Changing a minibinder against galactose oxidase, one mutant at a time

The target was galactose oxidase from Brevibacillus reuszeri, and the sequence used may be only one domain of it. The binder was a 63-residue minibinder. The structures and the effects of every change were computed, not measured in an experiment, so whether any of these designs really binds is unknown.

Target sequence: MELLGEVTSPEPEPEPEPEPTGDHTLLVIKMISGLEKEFDLTSTEVDTFIDWYNNRADGRGKETYMFEKDMKGPFTARKDYVAFSKIQSFEVMEYSK
Starting design: SSFKRRFRRFVRNLLYAIITGIFDYLIRRAKARGGNKALIDALDDLENALFMEIDRIFDEDED

The starting design was modelled with two helices against the target. Helix 1 lay along the target's loop from Gly59 to Glu63. There the binder's Arg9 packed on Gly59 and Arg60, although its charge matched that of Arg60. Arg12 hydrogen-bonded to the backbone of Gly61, Asn13 to Arg56 and the backbone of Gly59, and Tyr16 packed on Arg56 and Glu63. Helix 2 ran from the target's Lys86, past a patch formed by Thr64, Tyr81 and Ala83, to Lys62. Asp44, Glu47 and Asn48 met Lys86; Phe51 and Met52 covered the patch; Asp55 and Asp59 reached the loop.

Each mutant was built on the best design so far, the incumbent, and compared with it. Swaps were kept only when the mutant replaced the incumbent. Try to guess each outcome from the contacts before reading on.

The first mutant carried F51A. Phe51, on helix 2 of the binder, packed on the target's Glu63 and Ala83. The swap is predicted to be strongly deleterious, and the incumbent stayed. The model settled on no reliable placement for the mutant, so its new contacts cannot be read. The likely reason is lost bulk: alanine is far too small to fill the space of a phenyl ring.

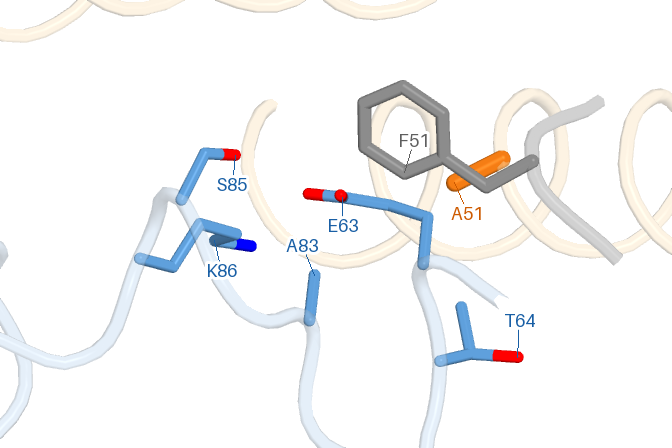
Close-up of F51A, with the old side chain in gray, the new one in orange and the target's residues, including Glu63 and Ala83, in blue. Only one of the repeated predictions is pictured each time, with dashes for its possible hydrogen bonds; the discussion ignores those that don't recur across predictions.

The second mutant carried D41N, also on helix 2. Asp41 had no steady contact with the target. The mutant ranks better than the incumbent and took its place, so Asn41 was carried forward. Asn41 made no steady contact either. The swap removed a negative charge, but the contacts do not explain the gain.

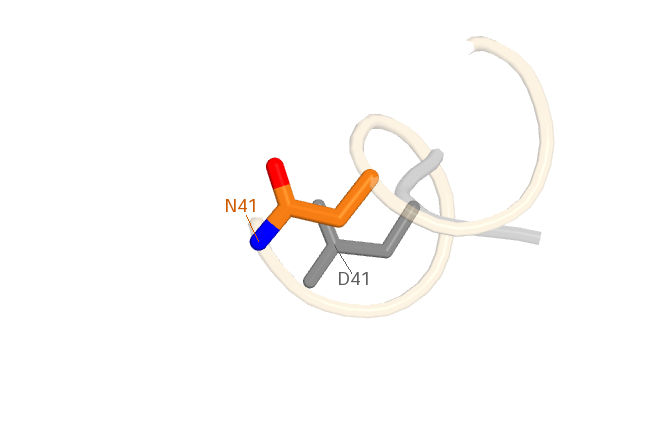
Close-up of D41N, where no target residue is close enough to be drawn.

Next came F51D, which put a small, charged side chain where Phe51 packed on Glu63 and Ala83. This mutant is predicted to bind far worse, and the incumbent held. Again no dependable pose emerged. Aspartate lacks the ring's greasy surface and would bring a negative charge towards the target's own negative Glu63, which probably hurt.

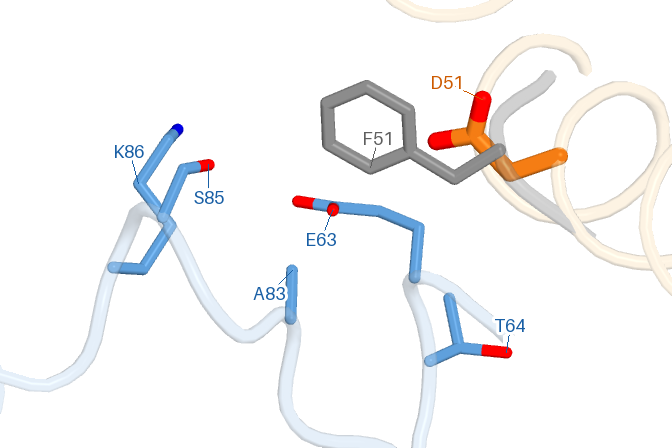
Close-up of F51D, with the target's Glu63, Ala83 and nearby residues.

The following mutant combined R12A on helix 1 with D55H on helix 2. Arg12 hydrogen-bonded to the backbone of Gly61. Asp55 packed on Lys62 and Glu63 and hydrogen-bonded to Thr64 and to the backbone of Glu63 and Thr64. Together the swaps are predicted to be severely deleterious, and neither was kept. The model gave no trustworthy placement. Both swaps removed a polar side chain that had been hydrogen-bonded to the loop region, a plausible cause, but the pair cannot show which loss mattered more.

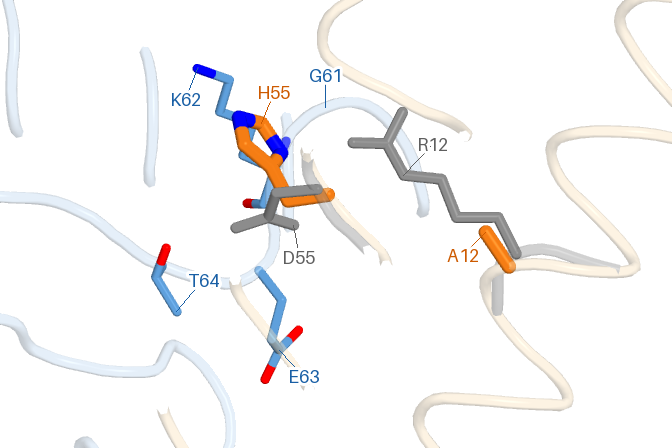
Close-up of R12A and D55H, laid onto the earlier design's pose, with the target's Gly61, Lys62, Glu63 and Thr64.

R9Q and R12K were then made together on helix 1. Arg9 packed on Arg60 despite the like charge, and Arg12 held the backbone of Gly61. The double mutant ranks far worse, so both arginines stayed. Gln9 made only slight contact with Gly59 and Arg60. Lys12 kept the hydrogen bond to Gly61's backbone but now sat near the target's Arg56, also positive. That repulsion and the thinner contact at position 9 may both have contributed; the mutant does not separate them.

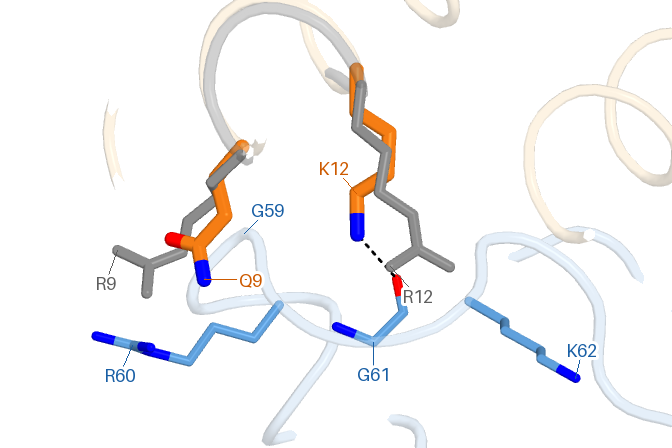
Close-up of R9Q and R12K, with the target's Gly59, Arg60, Gly61 and Lys62.

F51L was a gentler test of the spot where Phe51 packed on Glu63 and Ala83, since leucine is also greasy. Even so, the mutant is predicted to bind far worse, and Phe51 remained. Leu51 still packed on Glu63 but no longer on Ala83. It seems that being nonpolar was not enough, and that the size of the ring counted too.

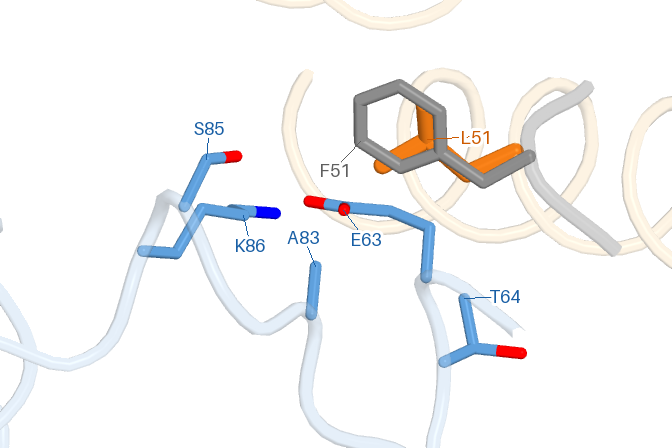
Close-up of F51L, with the target's Glu63, Ala83 and nearby residues.

Another double mutant paired R12M with N48L. Arg12 hydrogen-bonded to the backbone of Gly61, and Asn48, on helix 2, hydrogen-bonded to Lys86. The combination is predicted to be neutral, and the incumbent was left unchanged. Met12 made little more than passing contact with Gly61, while Leu48 packed on Tyr81. Elsewhere, Asp44 lost its salt bridge and its backbone hydrogen bond to Lys86, and Glu47 no longer packed on that lysine. Perhaps the new nonpolar packing offset the lost polar contacts.

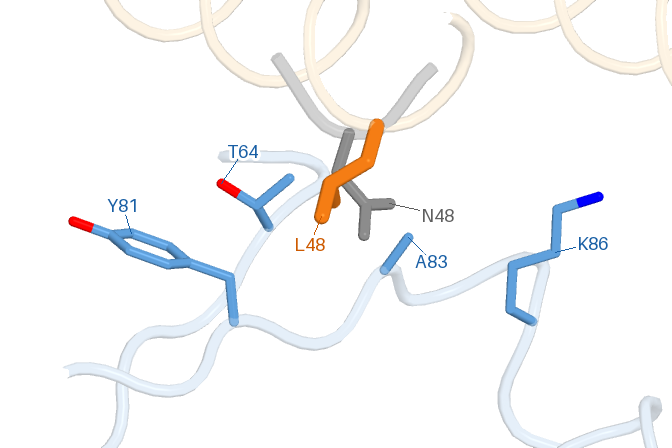
Close-up of N48L, with the target's Thr64, Tyr81, Ala83 and Lys86.

R9S and F51Y came next. Arg9 packed on Arg60, and Phe51 on Glu63 and Ala83. The mutant ranks far worse than the incumbent, which kept both original residues. On paper the new contacts looked sound: Ser9 hydrogen-bonded to the backbone of Gly59, and Tyr51 kept the packing on Glu63 and Ala83 while adding a hydrogen bond to Ser85. The contacts therefore do not explain the size of the loss, and neither swap can be blamed alone.

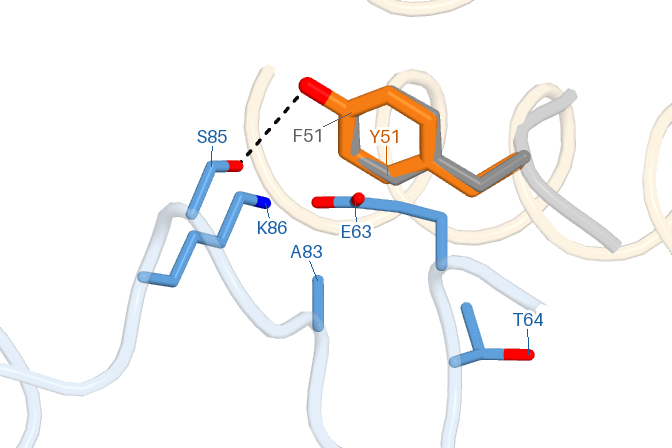
Close-up of F51Y, with the target's Glu63, Ala83, Ser85 and nearby residues.

One mutant joined T20Q on helix 1 to D55H on helix 2. Thr20 had only a light touch on Ser85, whereas Asp55 packed on Lys62 and Glu63 and hydrogen-bonded to Thr64 and the backbone of Glu63 and Thr64. The pair is predicted to bind far worse, and neither swap was retained. The model again found no pose worth reading. Histidine lacks aspartate's negative charge, which had suited a site beside Lys62, though T20Q may have played a part.

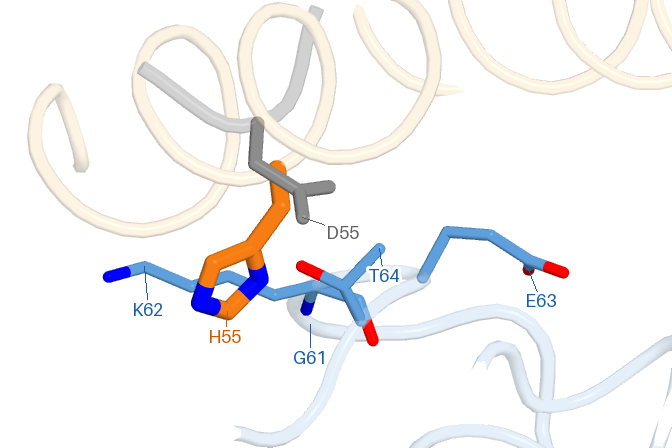
Close-up of D55H, laid onto the earlier design's pose, with the target's Gly61, Lys62, Glu63 and Thr64.

R12V was then combined with N48H. As before, Arg12 hydrogen-bonded to Gly61's backbone and Asn48 to Lys86. This mutant is predicted to be far worse, and the incumbent survived. Val12 had no steady contact with the target. His48 packed on Val82 and Ala83, and Asp44 lost both its salt bridge and its backbone hydrogen bond to Lys86. Those Asp44 contacts had also vanished in the neutral mutant with Leu48, so their loss alone is a poor explanation. Valine's inability to replace arginine's hydrogen bond may have added to the cost.

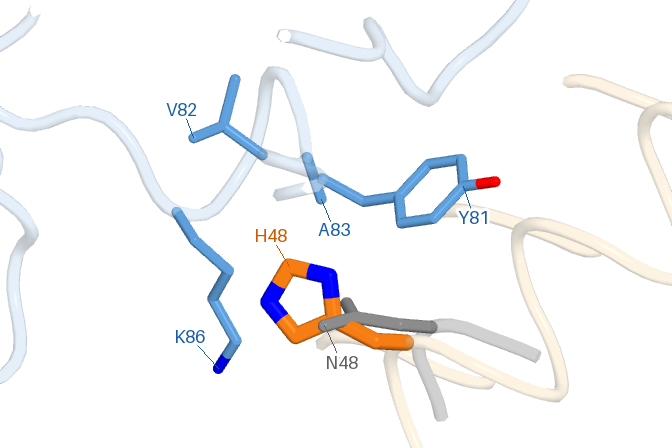
Close-up of N48H, with the target's Tyr81, Val82, Ala83 and Lys86.

D55S tested position 55 by itself. Asp55 still packed on Lys62 and Glu63 and hydrogen-bonded to Thr64 and the backbone of Glu63 and Thr64. The single swap is predicted to be highly deleterious, so Asp55 stayed. No reliable pose was found. Serine is polar and can hydrogen-bond, but it is smaller and uncharged, which suggests that aspartate's negative charge beside Lys62 was part of what the site needed.

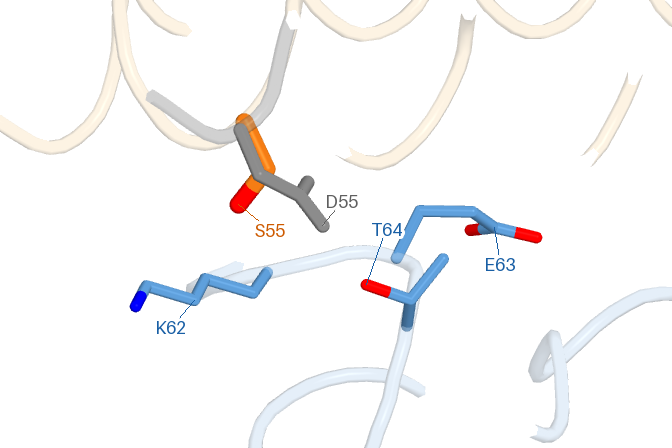
Close-up of D55S, laid onto the earlier design's pose, with the target's Lys62, Glu63 and Thr64.

D44E and N48L were made together on helix 2. Asp44 formed a salt bridge with Lys86 and a backbone hydrogen bond to it, and Asn48 hydrogen-bonded to the same lysine. The mutant ranks better and became the incumbent, carrying Glu44 and Leu48 forward alongside Asn41. Leu48 packed on Tyr81, but Glu44 made no steady contact and Glu47 stopped packing on Lys86. A greasy leucine suits an aromatic tyrosine, which may account for some of the gain, though the two swaps were not tried apart.

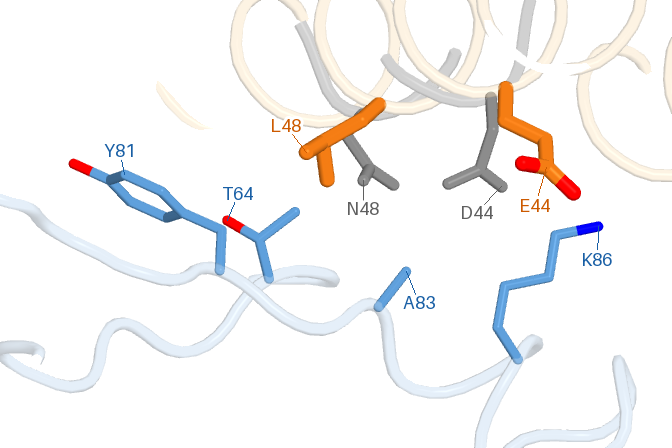
Close-up of D44E and N48L, with the target's Thr64, Tyr81, Ala83 and Lys86.

On this new background, F51D was tried again, now with E62D in the loop near the binder's end. Phe51 packed on Glu63 and Ala83, while Glu62 had no steady contact. The mutant is predicted to bind far worse, and both swaps were dropped. Its placement could not be trusted. F51D alone had been just as harmful on an earlier incumbent, so it probably accounts for the loss here, and little can be learned about E62D.

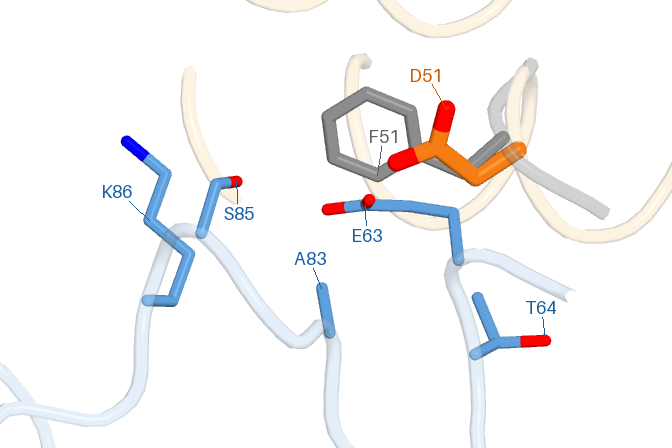
Close-up of F51D, with the target's Glu63, Ala83 and nearby residues.

D59E and E62D followed as a pair. Asp59, near the end of helix 2, packed on Lys62 and formed a salt bridge with it; Glu62 had no steady contact. The pair is predicted to be beneficial, so Glu59 and Asp62 joined the incumbent. Glu59 kept the salt bridge but not the packing, and Asp62 lightly touched Gly61 and Lys62. Both swaps preserved negative charge, which suits positive Lys62, but the contacts do not show which one helped.

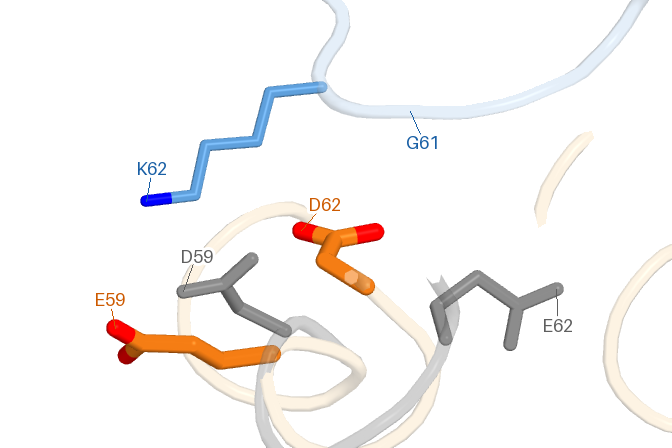
Close-up of D59E and E62D, with the target's Gly61 and Lys62.

A32R on helix 1 was paired with F51D. Ala32 had no steady contact with the target, and Phe51 packed on Glu63 and Ala83. The mutant ranks far worse, and the incumbent was unchanged. No dependable pose came out. The loss of the ring is again the likeliest reason, and A32R remains unjudged.

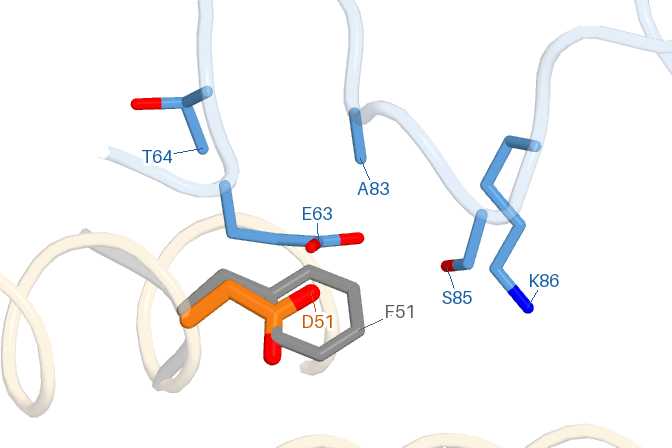
Close-up of F51D, laid onto the earlier design's pose, with the target's Glu63, Ala83 and nearby residues.

N41D restored the aspartate of the starting design at position 41, where Asn41 touched nothing steadily. The swap is predicted to be neutral, and Asn41 stayed. Asp41 had no steady contact either. The earlier gain from D41N was thus not mirrored by a loss on this later background, so the benefit of asparagine here is doubtful.

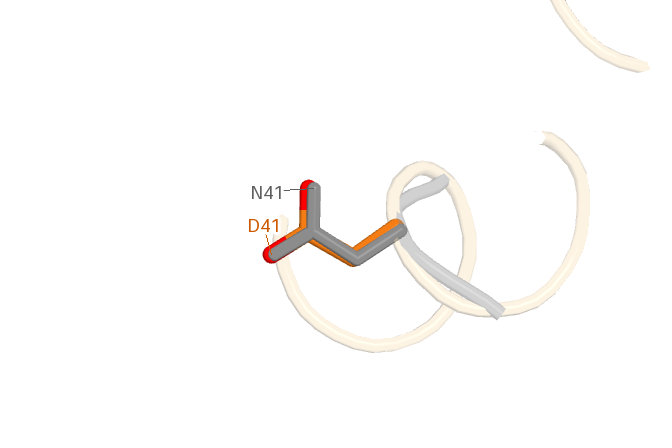
Close-up of N41D, where no target residue is close enough to be drawn.

F51V and D55N were combined on helix 2. Phe51 packed on Glu63 and Ala83; Asp55 packed on Lys62 and Glu63 and hydrogen-bonded to Thr64 and the backbone of Glu63 and Thr64. The mutant is predicted to be far worse, and neither swap was adopted. The model offered no believable pose. Valine is smaller than phenylalanine, and asparagine lacks aspartate's charge, so either change could have hurt.

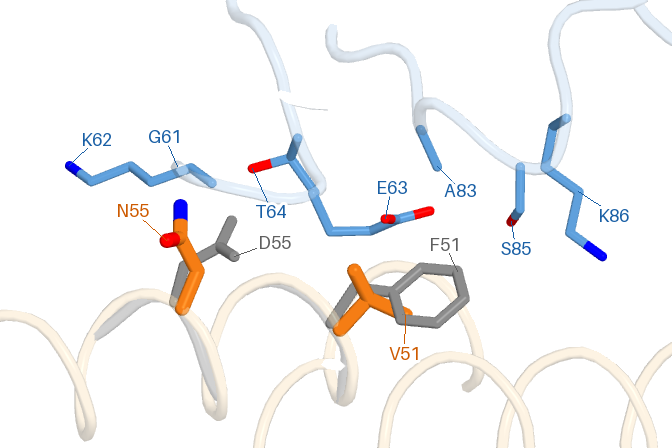
Close-up of F51V and D55N, laid onto the earlier design's pose, with target residues including Lys62, Glu63, Thr64 and Ala83.

The overall best design was therefore the starting one with D41N, D44E, N48L, D59E and E62D. It is predicted to bind far better than the start, with a confidently modelled interface.

Final design: SSFKRRFRRFVRNLLYAIITGIFDYLIRRAKARGGNKALINALEDLELALFMEIDRIFEEDDD

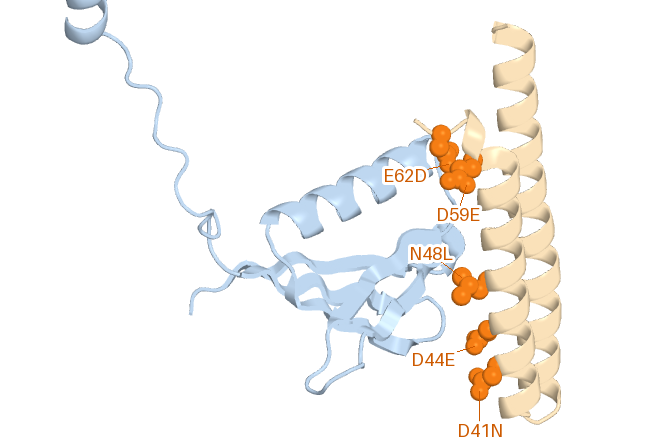
The whole final complex, with the target in pale blue, the binder in pale orange, and the side chains that differ from the start as orange spheres.

What does this target want from a binder? The predictions favor, above all, a phenylalanine at position 51, against Glu63 and Ala83. Alanine, aspartate and leucine each did far worse there alone, and tyrosine and valine did so in company with other swaps. At position 55 they favor aspartate, beside Lys62 and Thr64: serine failed alone, and histidine and asparagine failed in combinations. Small or charged replacements at 51, and uncharged ones at 55, are best avoided.

Near Tyr81, a nonpolar leucine at position 48 looks promising, since it was neutral in one pair and part of a gain in another. Histidine there came with a large loss, but alongside R12V. Near Lys62, a negative side chain at position 59 is favored; glutamate arrived with a gain shared with E62D.

Helix 1 calls for more caution. Keeping Arg9 and Arg12 is the safer choice, because most mutants that changed them ranked far worse, yet neither was ever tested alone and R12M was tolerated beside N48L. Asn13, Tyr16, Glu47 and Met52 also kept contacts in the final model, but they were never varied, so their importance is only inferred. Finally, a hydrogen bond gained on paper did not guarantee a better prediction, and a swap far from the target, such as D41N, deserves a second test before anyone builds a rule on it.